# Sequence variation in an antibody Fv against a DUF4440 domain-containing protein

The target is a DUF4440 domain-containing protein from Bacillaceae, and the binder is an antibody Fv with a heavy and a light chain, each numbered sequentially from its first residue.

Target sequence: MTYDYQELNDLLANDFLEFGSSGNSYDKKAQLYAVSNRTTTNNSIQFTVTDFNIKLLASYVLLATYRTYRHNDSKLALRSSIWKLNEGKWQMIFHQGTPTT

Starting design: VH: QVQLQQSAAELARPGASVKMSCKASGYFADIEPIHWVKQRPGQGLEWIGYIVPLDGLAEYNQNFKDKTTLTADKSSSTAYMQLNSLTSEDSAVYYCARQGLYYAFTYWGQGTLVTVSA VL: DIVLTQSPASLAVSLGQRATISCRASESVDKDGNTWLNWFQQTPGQPPKLLIYGASNLASGVPARFSGSGSGTDFSLNIHPMEEDDTAMYFCQQNVRLPYTFGGGTKLEIK

Folding the sequences together gives this model.
């Protein structure tokens, strides 16, 4: 998924954590830095989402799991995200993508 | 596309109760909070509260906690608001609203007019 | 609760001129690198329509003659040039924390 800086800043909780496929972890600041460094040549990235499922983990806490197909390079991934409802706003606190091909 | 369809206008007597509905459609209709907003004629807007249809959990503005009851039917992604012990102060249009990607109220129902008269 | 105070309560502006509406918050609406202040337009008999989110970001489909500015507690909505269709009520709203609150509204009309 691609977002502009403001969208990502709104969407990610302050304690956001992502585990990348390289074995590194990334926080909210790292994700915002990556987006702010993109140029006007940013390609439109298109995903097809399948197998979308939501599990309630606790009051106001959700696990989302799904599969993505990235049309730009035909990459498939399994994805998980944990979301928390903060002041009426769903924010992502965790994301992990696991490439399958 | 996200749409919010509200139930028809209500005419009621003081002391009665009314229950109105807001049906959400589109992606994430069962997990996104459905918010409720009151507007008396020619006046400002007051946030009442929200409910998440999936789990029925609600948050209330304290000023409306004793006046309103929020419920939901997750299978139809429909939220309900009941107004109790009606007085003339409850005569208003009641909107449901839903946040968009940037959390501003992008989507609004058409409103349900409640008229309380003796 | 965060109280939002709009001024003026009503405003008449000639076609083609600039209209400016102020919103002042009782507490900062900045949090986590965001400014959680939104602007709505409402014509009679219609629900509110989002104009500006995050103090200064134009909502989809809103003409560029609308603009917003401010941070912390002091905000403005600007309309330039004023057009016939801009006759409406305008509300600021904060969504930094519950309960969400609205300003009292500004009636804008053609002079």
């Amino acid at each position: 998924m691609t977002y502009d800086y403001q969208e990502l800043n709104d969407l990610l909780a302050n304690d956001f954590l992502e585990f990348g496929s390289s074995g590194n972890s990334y926080d909210k600041k790292a994700q915002l830095y990556a987006v702010s460094n993109r140029t006007t040549t940013n390609n439109s990235i298109q995903f097809t989402v399948t197998d979308f499922n939501i599990k309630l983990l606790a009051s106001y806490v959700l696990l989302a799991t799904y599969r993505t197909y990235r049309h730009n390079d035909s990459k498939l991934a399994l994805r998980s995200s944990i979301w928390k409802l903060n002041e009426g706003k769903w924010q992502m606190i965790f994301h992990q993508g696991t490439p399958t091909t | 596309q996200v749409q919010l369809q509200q139930s028809a206008a209500e005419l009621a007597r003081p002391g009665a109760s009314v229950k109105m509905s807001c049906k959400a459609s589109g992606y994430f209709a069962d997990i996104e909070p459905i918010h409720w907003v009151k507007q008396r004629p020619g006046q400002g807007l007051e946030w009442i509260g929200y409910i998440v249809p999936l789990d029925g959990l609600a948050e209330y503005n304290q000023n409306f906690k004793d006046k309103t009851t929020l419920t939901a039917d997750k299978s139809s992604s429909t939220a309900y608001m009941q107004l109790n012990s009606l007085t003339s102060e409850d005569s208003a249009v009641y909107y449901c609203a839903r946040q968009g990607l940037y959390y501003a109220f992008t989507y609004w129902g058409q409103g349900t007019l409640v008229t309380v008269s003796a | 609760d965060i109280v939002l105070t709009q001024s003026p309560a009503s405003l008449a502006v000639s076609l083609g001129q600039r209209a400016t509406i102020s919103c002042r918050a009782s507490e900062s609406v900045d949090k986590d690198g965001n400014t959680w202040l939104n602007w709505f337009q409402q014509t009679p008999g219609q629900p509110p329509k989002l104009l500006i989110y995050g103090a200064s970001n134009l909502a989809s489909g809103v003409p560029a003659r609308f603009s917003g500015s401010g941070s912390g507690t002091d905000f403005s909505l600007n309309i330039h040039p004023m057009e016939e269709d801009d006759t409406a009520m305008y509300f600021c709203q904060q969504n930094v924390r519950l309960p969400y609150t609205f300003g009292g509204g500004t009636k804008l009309e053609i002079k």

Every structure and every effect on binding described here is computed by a structure prediction model; none has been measured in the laboratory.

## 1. Heavy D55→S

This mutation in CDR-H2 is predicted to be beneficial, and it is carried forward. In the starting design, heavy D55 makes only marginal contact with target L56 and Y60. Heavy S55 lies against target L56 and S59, and its side chain hydrogen-bonds to the backbone of S59. Nearby, heavy L54 now rests on L56, although heavy P33 loses its contact with L85 and heavy E59 its hydrogen bond to Y60. A likely reason is that a small, neutral polar residue suits this partly apolar surface better than a charged one.

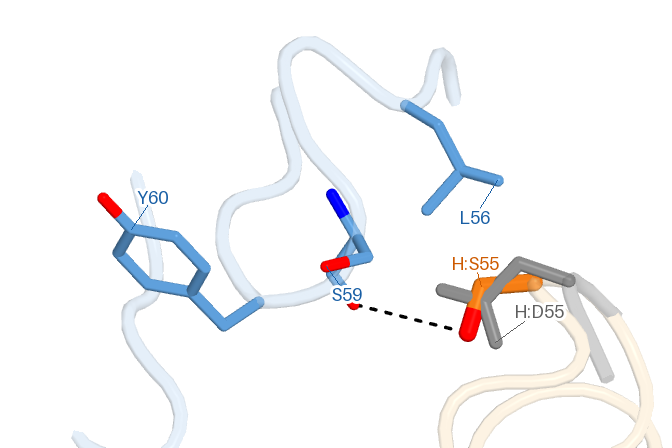
Close-up of heavy D55→S with target L56, S59 and Y60; the old side chain is gray, the new one orange and the target blue. In every panel, a dashed line is a polar contact in that particular model; only those that persist from model to model count as bonds in the text.

## 2. Heavy P53→A, heavy A104→S and light W36→Y

Together, these mutations in CDR-H2, CDR-H3 and CDR-L1 are predicted to be neutral, and the working design is unchanged. Heavy 53 and 104 have no steady target contact before or after. Light W36 lies against target D10 and K89; light Y36 keeps K89 and hydrogen-bonds to D10. Heavy Y102 loses its hydrogen bond to target E7, while heavy Q99 gains one to the backbone of G88. These gains and losses may offset each other.

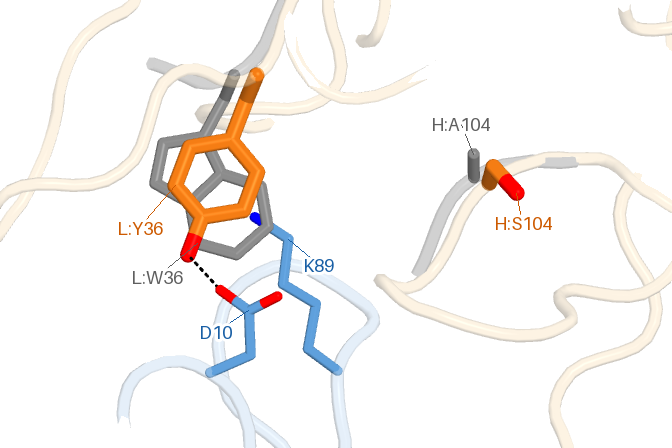
Close-up of light W36→Y and heavy A104→S with target D10 and K89.

## 3. Heavy Y102→G

The modelled interface neither improves nor deteriorates with this CDR-H3 mutation, which is not kept. Heavy Y102 hydrogen-bonds to target E7 and lies against it; glycine, with no side chain, gives that up and only grazes D10. Heavy Q99 and light N34 gain hydrogen bonds to the G88 backbone and to N9, which perhaps compensates.

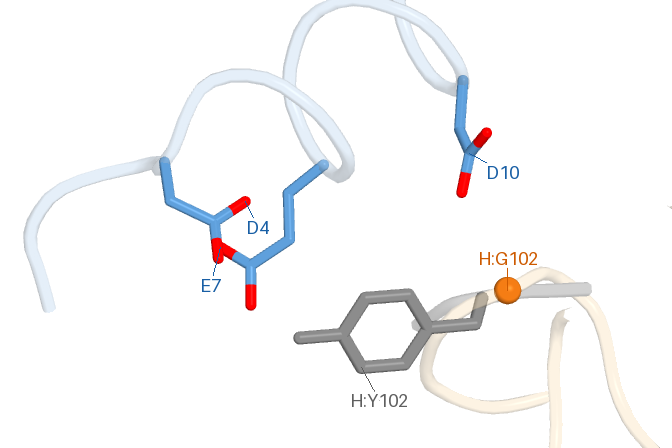
Close-up of heavy Y102→G with target D4, E7 and D10.

## 4. Light W36→Y

Tested alone in the working design, this CDR-L1 mutation performs on a par with its parent in silico and is set aside. Light Y36 still lies against target D10 and K89, as tryptophan does, and adds a hydrogen bond to D10. Heavy Y102, however, again loses its hydrogen bond to E7. Tyrosine plausibly substitutes well because it is also aromatic, with a hydroxyl that can reach an acidic neighbor.

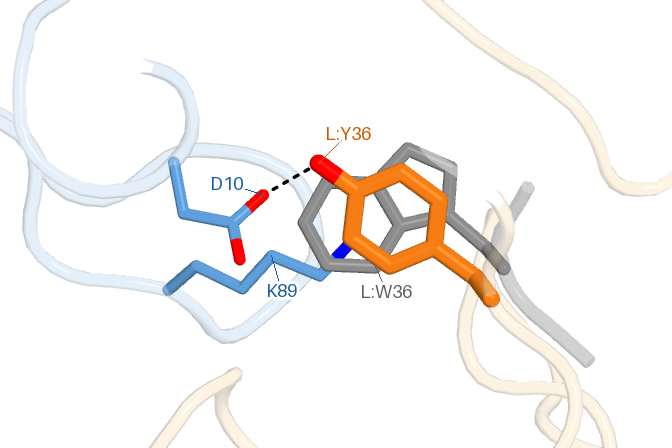
Close-up of light W36→Y with target D10 and K89.

## 5. Heavy T106→A

This mutation, late in CDR-H3, is computed to be neutral, and the working design stands. Neither threonine nor alanine has a steady contact with the target, so little direct effect would be expected.

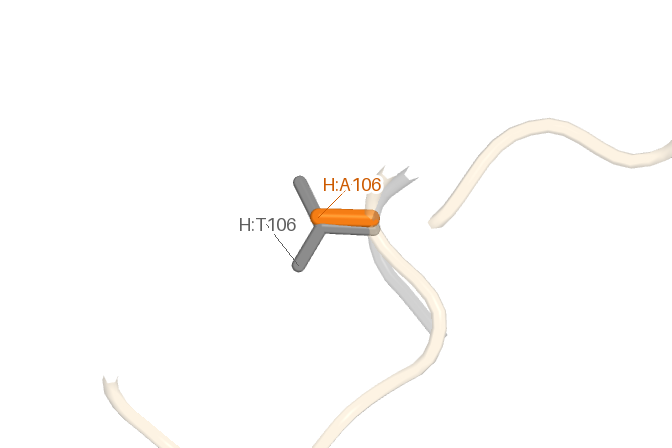
Close-up of heavy T106→A, with no target residue close enough to be drawn.

## 6. Heavy Q99→D

Exchanging a neutral side chain for an acidic one here in CDR-H3 is predicted to make no clear difference, and glutamine stays. Both residues touch target G88 and K89 only lightly. An acid near K89 might look attractive, but no salt bridge forms in the model, which may be why the charge brings no gain.

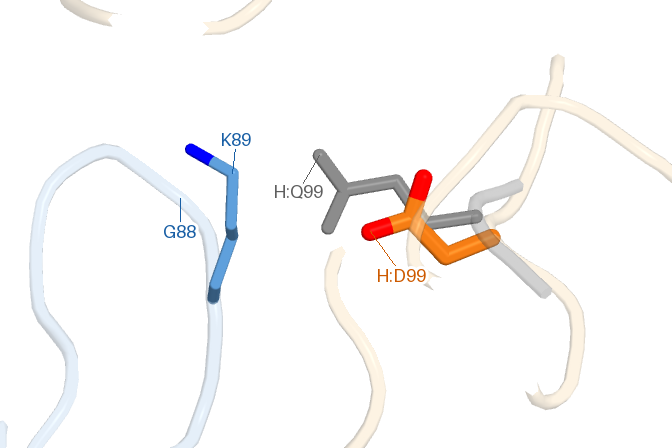
Close-up of heavy Q99→D with target G88 and K89.

## 7. Heavy Y102→E

In silico, this CDR-H3 mutation neither outperforms nor underperforms the working design, which remains in place. Heavy Y102 contacts target E7, including through a hydrogen bond, whereas heavy E102 holds no steady contact. Repulsion between two acids could explain why glutamate leaves E7. As with glycine, the lost contact has no clear predicted cost, and heavy Q99 again gains a hydrogen bond to the G88 backbone.

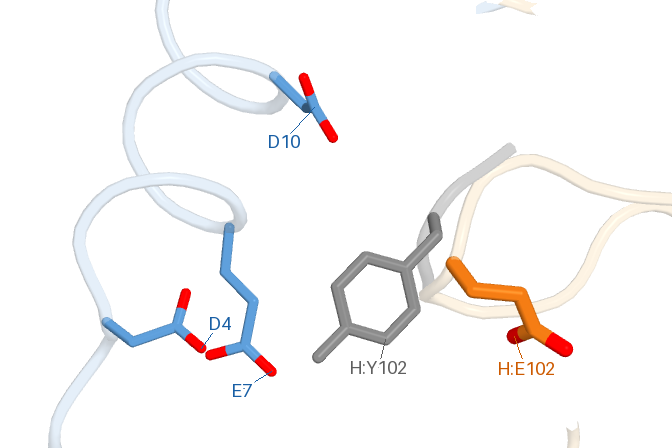
Close-up of heavy Y102→E with target D4, E7 and D10.

## 8. Light V96→I

This slight enlargement of an apolar side chain in CDR-L3 is predicted to be neutral and is not adopted. Valine and isoleucine both make only slight contact with target E87 and K89. The extra carbon finds no new partner, consistent with the unchanged prediction.

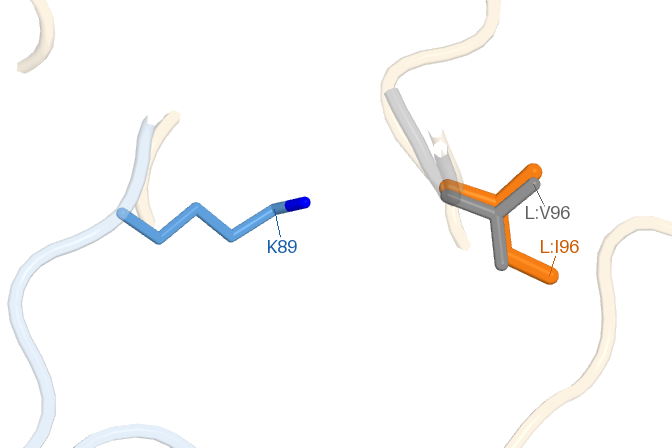
Close-up of light V96→I with target K89.

## 9. Light N34→E

The modelled interface holds steady under this CDR-L1 mutation, and asparagine is retained. Light N34 hydrogen-bonds to target Q6 and D10. Light E34 keeps Q6 and gains N9, but its negative charge sits close to that of D10. The retained polar contacts may offset this unfavorable pairing.

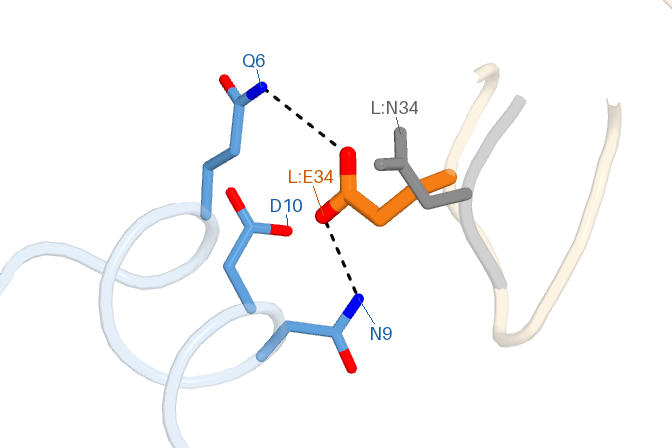
Close-up of light N34→E with target Q6, N9 and D10.

## 10. Heavy H35→F, light D32→Y and light L98→F

This combination, spanning CDR-H1, CDR-L1 and CDR-L3, is predicted to be deleterious and is rejected. Heavy F35 and light F98 both gain contact with target G88, and light 98 keeps its backbone hydrogen bond to E87. Light Y32 retains the backbone hydrogen bond to N9 but replaces a side-chain hydrogen bond to N14 with simple contact. That lost polar interaction may contribute, but the three mutations are not separated, so none can be blamed individually.

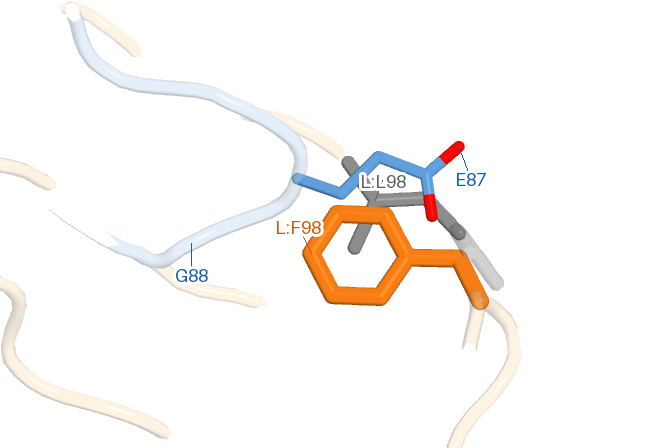
Close-up of light L98→F with target E87 and G88.

## 11. Light R97→Y

Replacing this basic CDR-L3 residue with an aromatic one is computed to be neutral, and arginine remains. Both side chains lie against target E87. Arginine's charge is opposite to that of E87, yet no salt bridge is modelled, so there is perhaps little electrostatic benefit to lose.

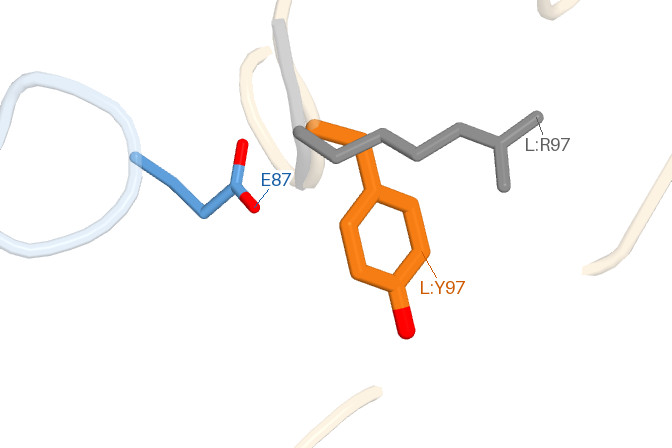
Close-up of light R97→Y with target E87.

## 12. Heavy P53→I, heavy L101→K and heavy Y102→G

With these mutations in CDR-H2 and CDR-H3, the modelled interface improves, and all three are carried forward. Heavy L101 only brushes target E7, whereas heavy K101 forms a salt bridge with it. Heavy Y102 gives up its own contacts with E7, and heavy 53 has no steady contact in either form. Pairing a basic side chain with acidic E7 is a plausible source of the gain, particularly as Y102→G alone was neutral, but L101→K is not tested by itself.

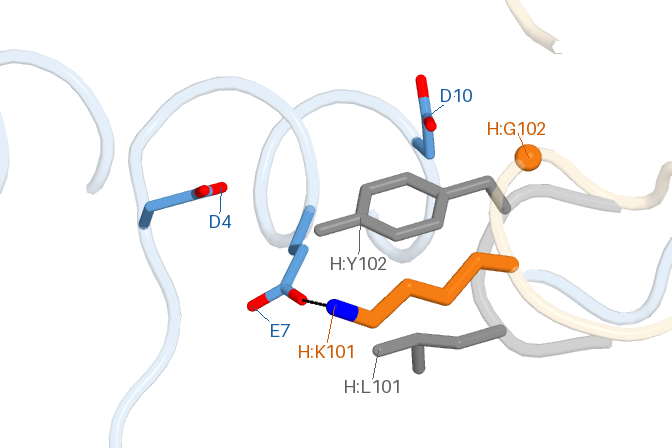
Close-up of heavy Y102→G and heavy L101→K with target D4, E7 and D10.

## 13. Light W36→Y

Introduced into the new working design, this mutation outperforms its parent in silico and is carried forward. Light Y36 hydrogen-bonds to target D10 and still lies against K89. Light N34 also gains hydrogen bonds to N9 and to the backbone of Q6. The same mutation was neutral earlier, so its predicted value appears to depend on the surrounding sequence. Heavy Y102, whose bond to E7 was lost in the earlier attempts, is now glycine, which may remove that cost.

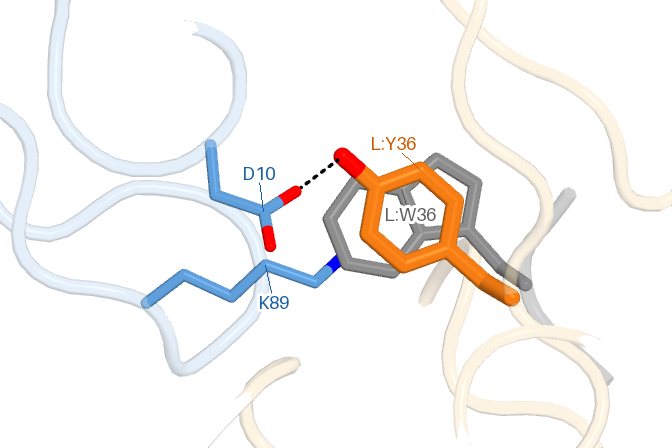
Close-up of light W36→Y with target D10 and K89.

## 14. Light N34→K

This CDR-L1 mutation is computed to be unfavorable, and asparagine is kept. Light N34 hydrogen-bonds to target N9, D10 and the backbone of Q6. Light K34 forms a salt bridge with D10 but loses the bonds to Q6 and N9, and light Y36 and light N57 lose theirs to D10 and Q6. One charge pair probably does not repay the loss of several polar contacts.

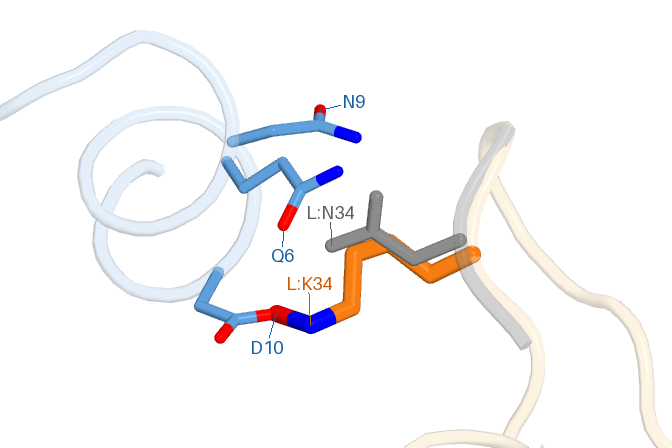
Close-up of light N34→K with target Q6, N9 and D10.

## 15. Heavy Y103→R

This CDR-H3 mutation is predicted to be neutral, and tyrosine stays. Heavy R103 preserves the contacts with target D10 and K89 and the hydrogen bonds to the backbones of D10 and W90, and adds a salt bridge with D10. Meanwhile light N34 loses its hydrogen bond to D10 and light N57 its bond to Q6, which may cancel the benefit.

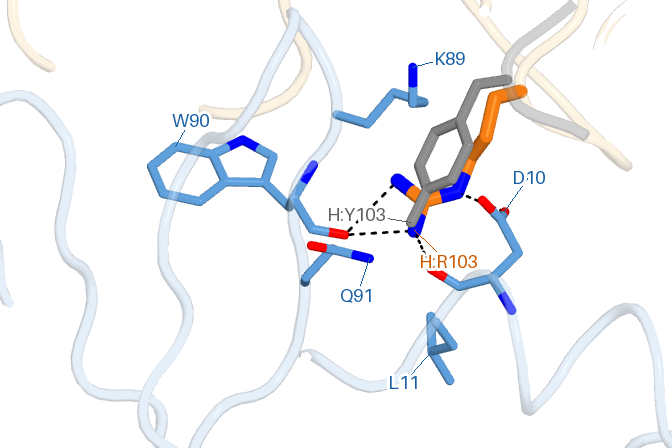
Close-up of heavy Y103→R with target D10, L11, K89, W90 and Q91.

## The final design

The best design overall is the one from section 13, which carries heavy P53→I, D55→S, L101→K and Y102→G with light W36→Y. It is predicted to be far better than the starting design.

Final design: VH: QVQLQQSAAELARPGASVKMSCKASGYFADIEPIHWVKQRPGQGLEWIGYIVILSGLAEYNQNFKDKTTLTADKSSSTAYMQLNSLTSEDSAVYYCARQGKGYAFTYWGQGTLVTVSA VL: DIVLTQSPASLAVSLGQRATISCRASESVDKDGNTYLNWFQQTPGQPPKLLIYGASNLASGVPARFSGSGSGTDFSLNIHPMEEDDTAMYFCQQNVRLPYTFGGGTKLEIK

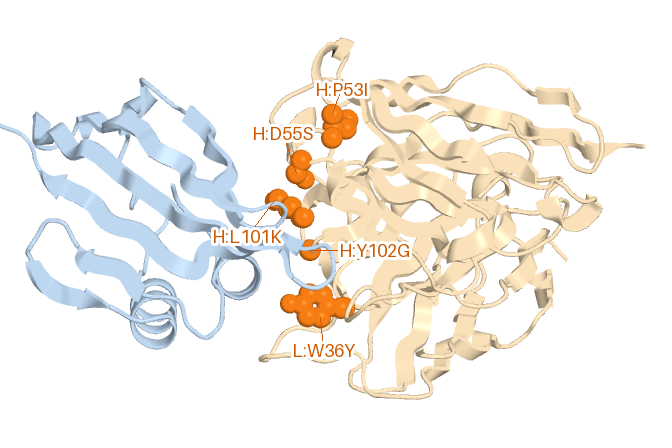
The whole final complex, with the target pale blue, the binder pale orange and the side chains that differ from the start shown as orange spheres.

## What this target wants from a binder

The predictions favor an apolar CDR-H1 and CDR-H2 surface, where heavy F28, I31, L54 and L57 meet target F52, I54, L56, L62, S59 and Y60. At heavy 55, small, polar serine is preferred to aspartate.

Around acidic E7 and D10, the binder needs complementary polar or basic groups. Lysine at heavy 101 is promising for E7, though its effect is not isolated. Heavy 102 tolerates the loss of its tyrosine. Light 34 favors asparagine, which reaches Q6, N9 and D10 together; glutamate is tolerated in an earlier background, while lysine is best avoided. Light 36 suits an aromatic residue, with tyrosine favored once the CDR-H3 changes are present. Heavy 103 accepts tyrosine or arginine.

Along the strand from E87 to W90, much of the binding comes from hydrogen bonds involving the backbone of one partner or the other: heavy Q99 and Y103 and light N95, V96, L98 and Y100 all take part. Light 97 accepts arginine or tyrosine against E87. Combining bulky aromatics at heavy 35, light 32 and light 98 is best avoided, although the culprit is unknown. More broadly, a new salt bridge seems worth having only when it does not disrupt polar contacts already in place.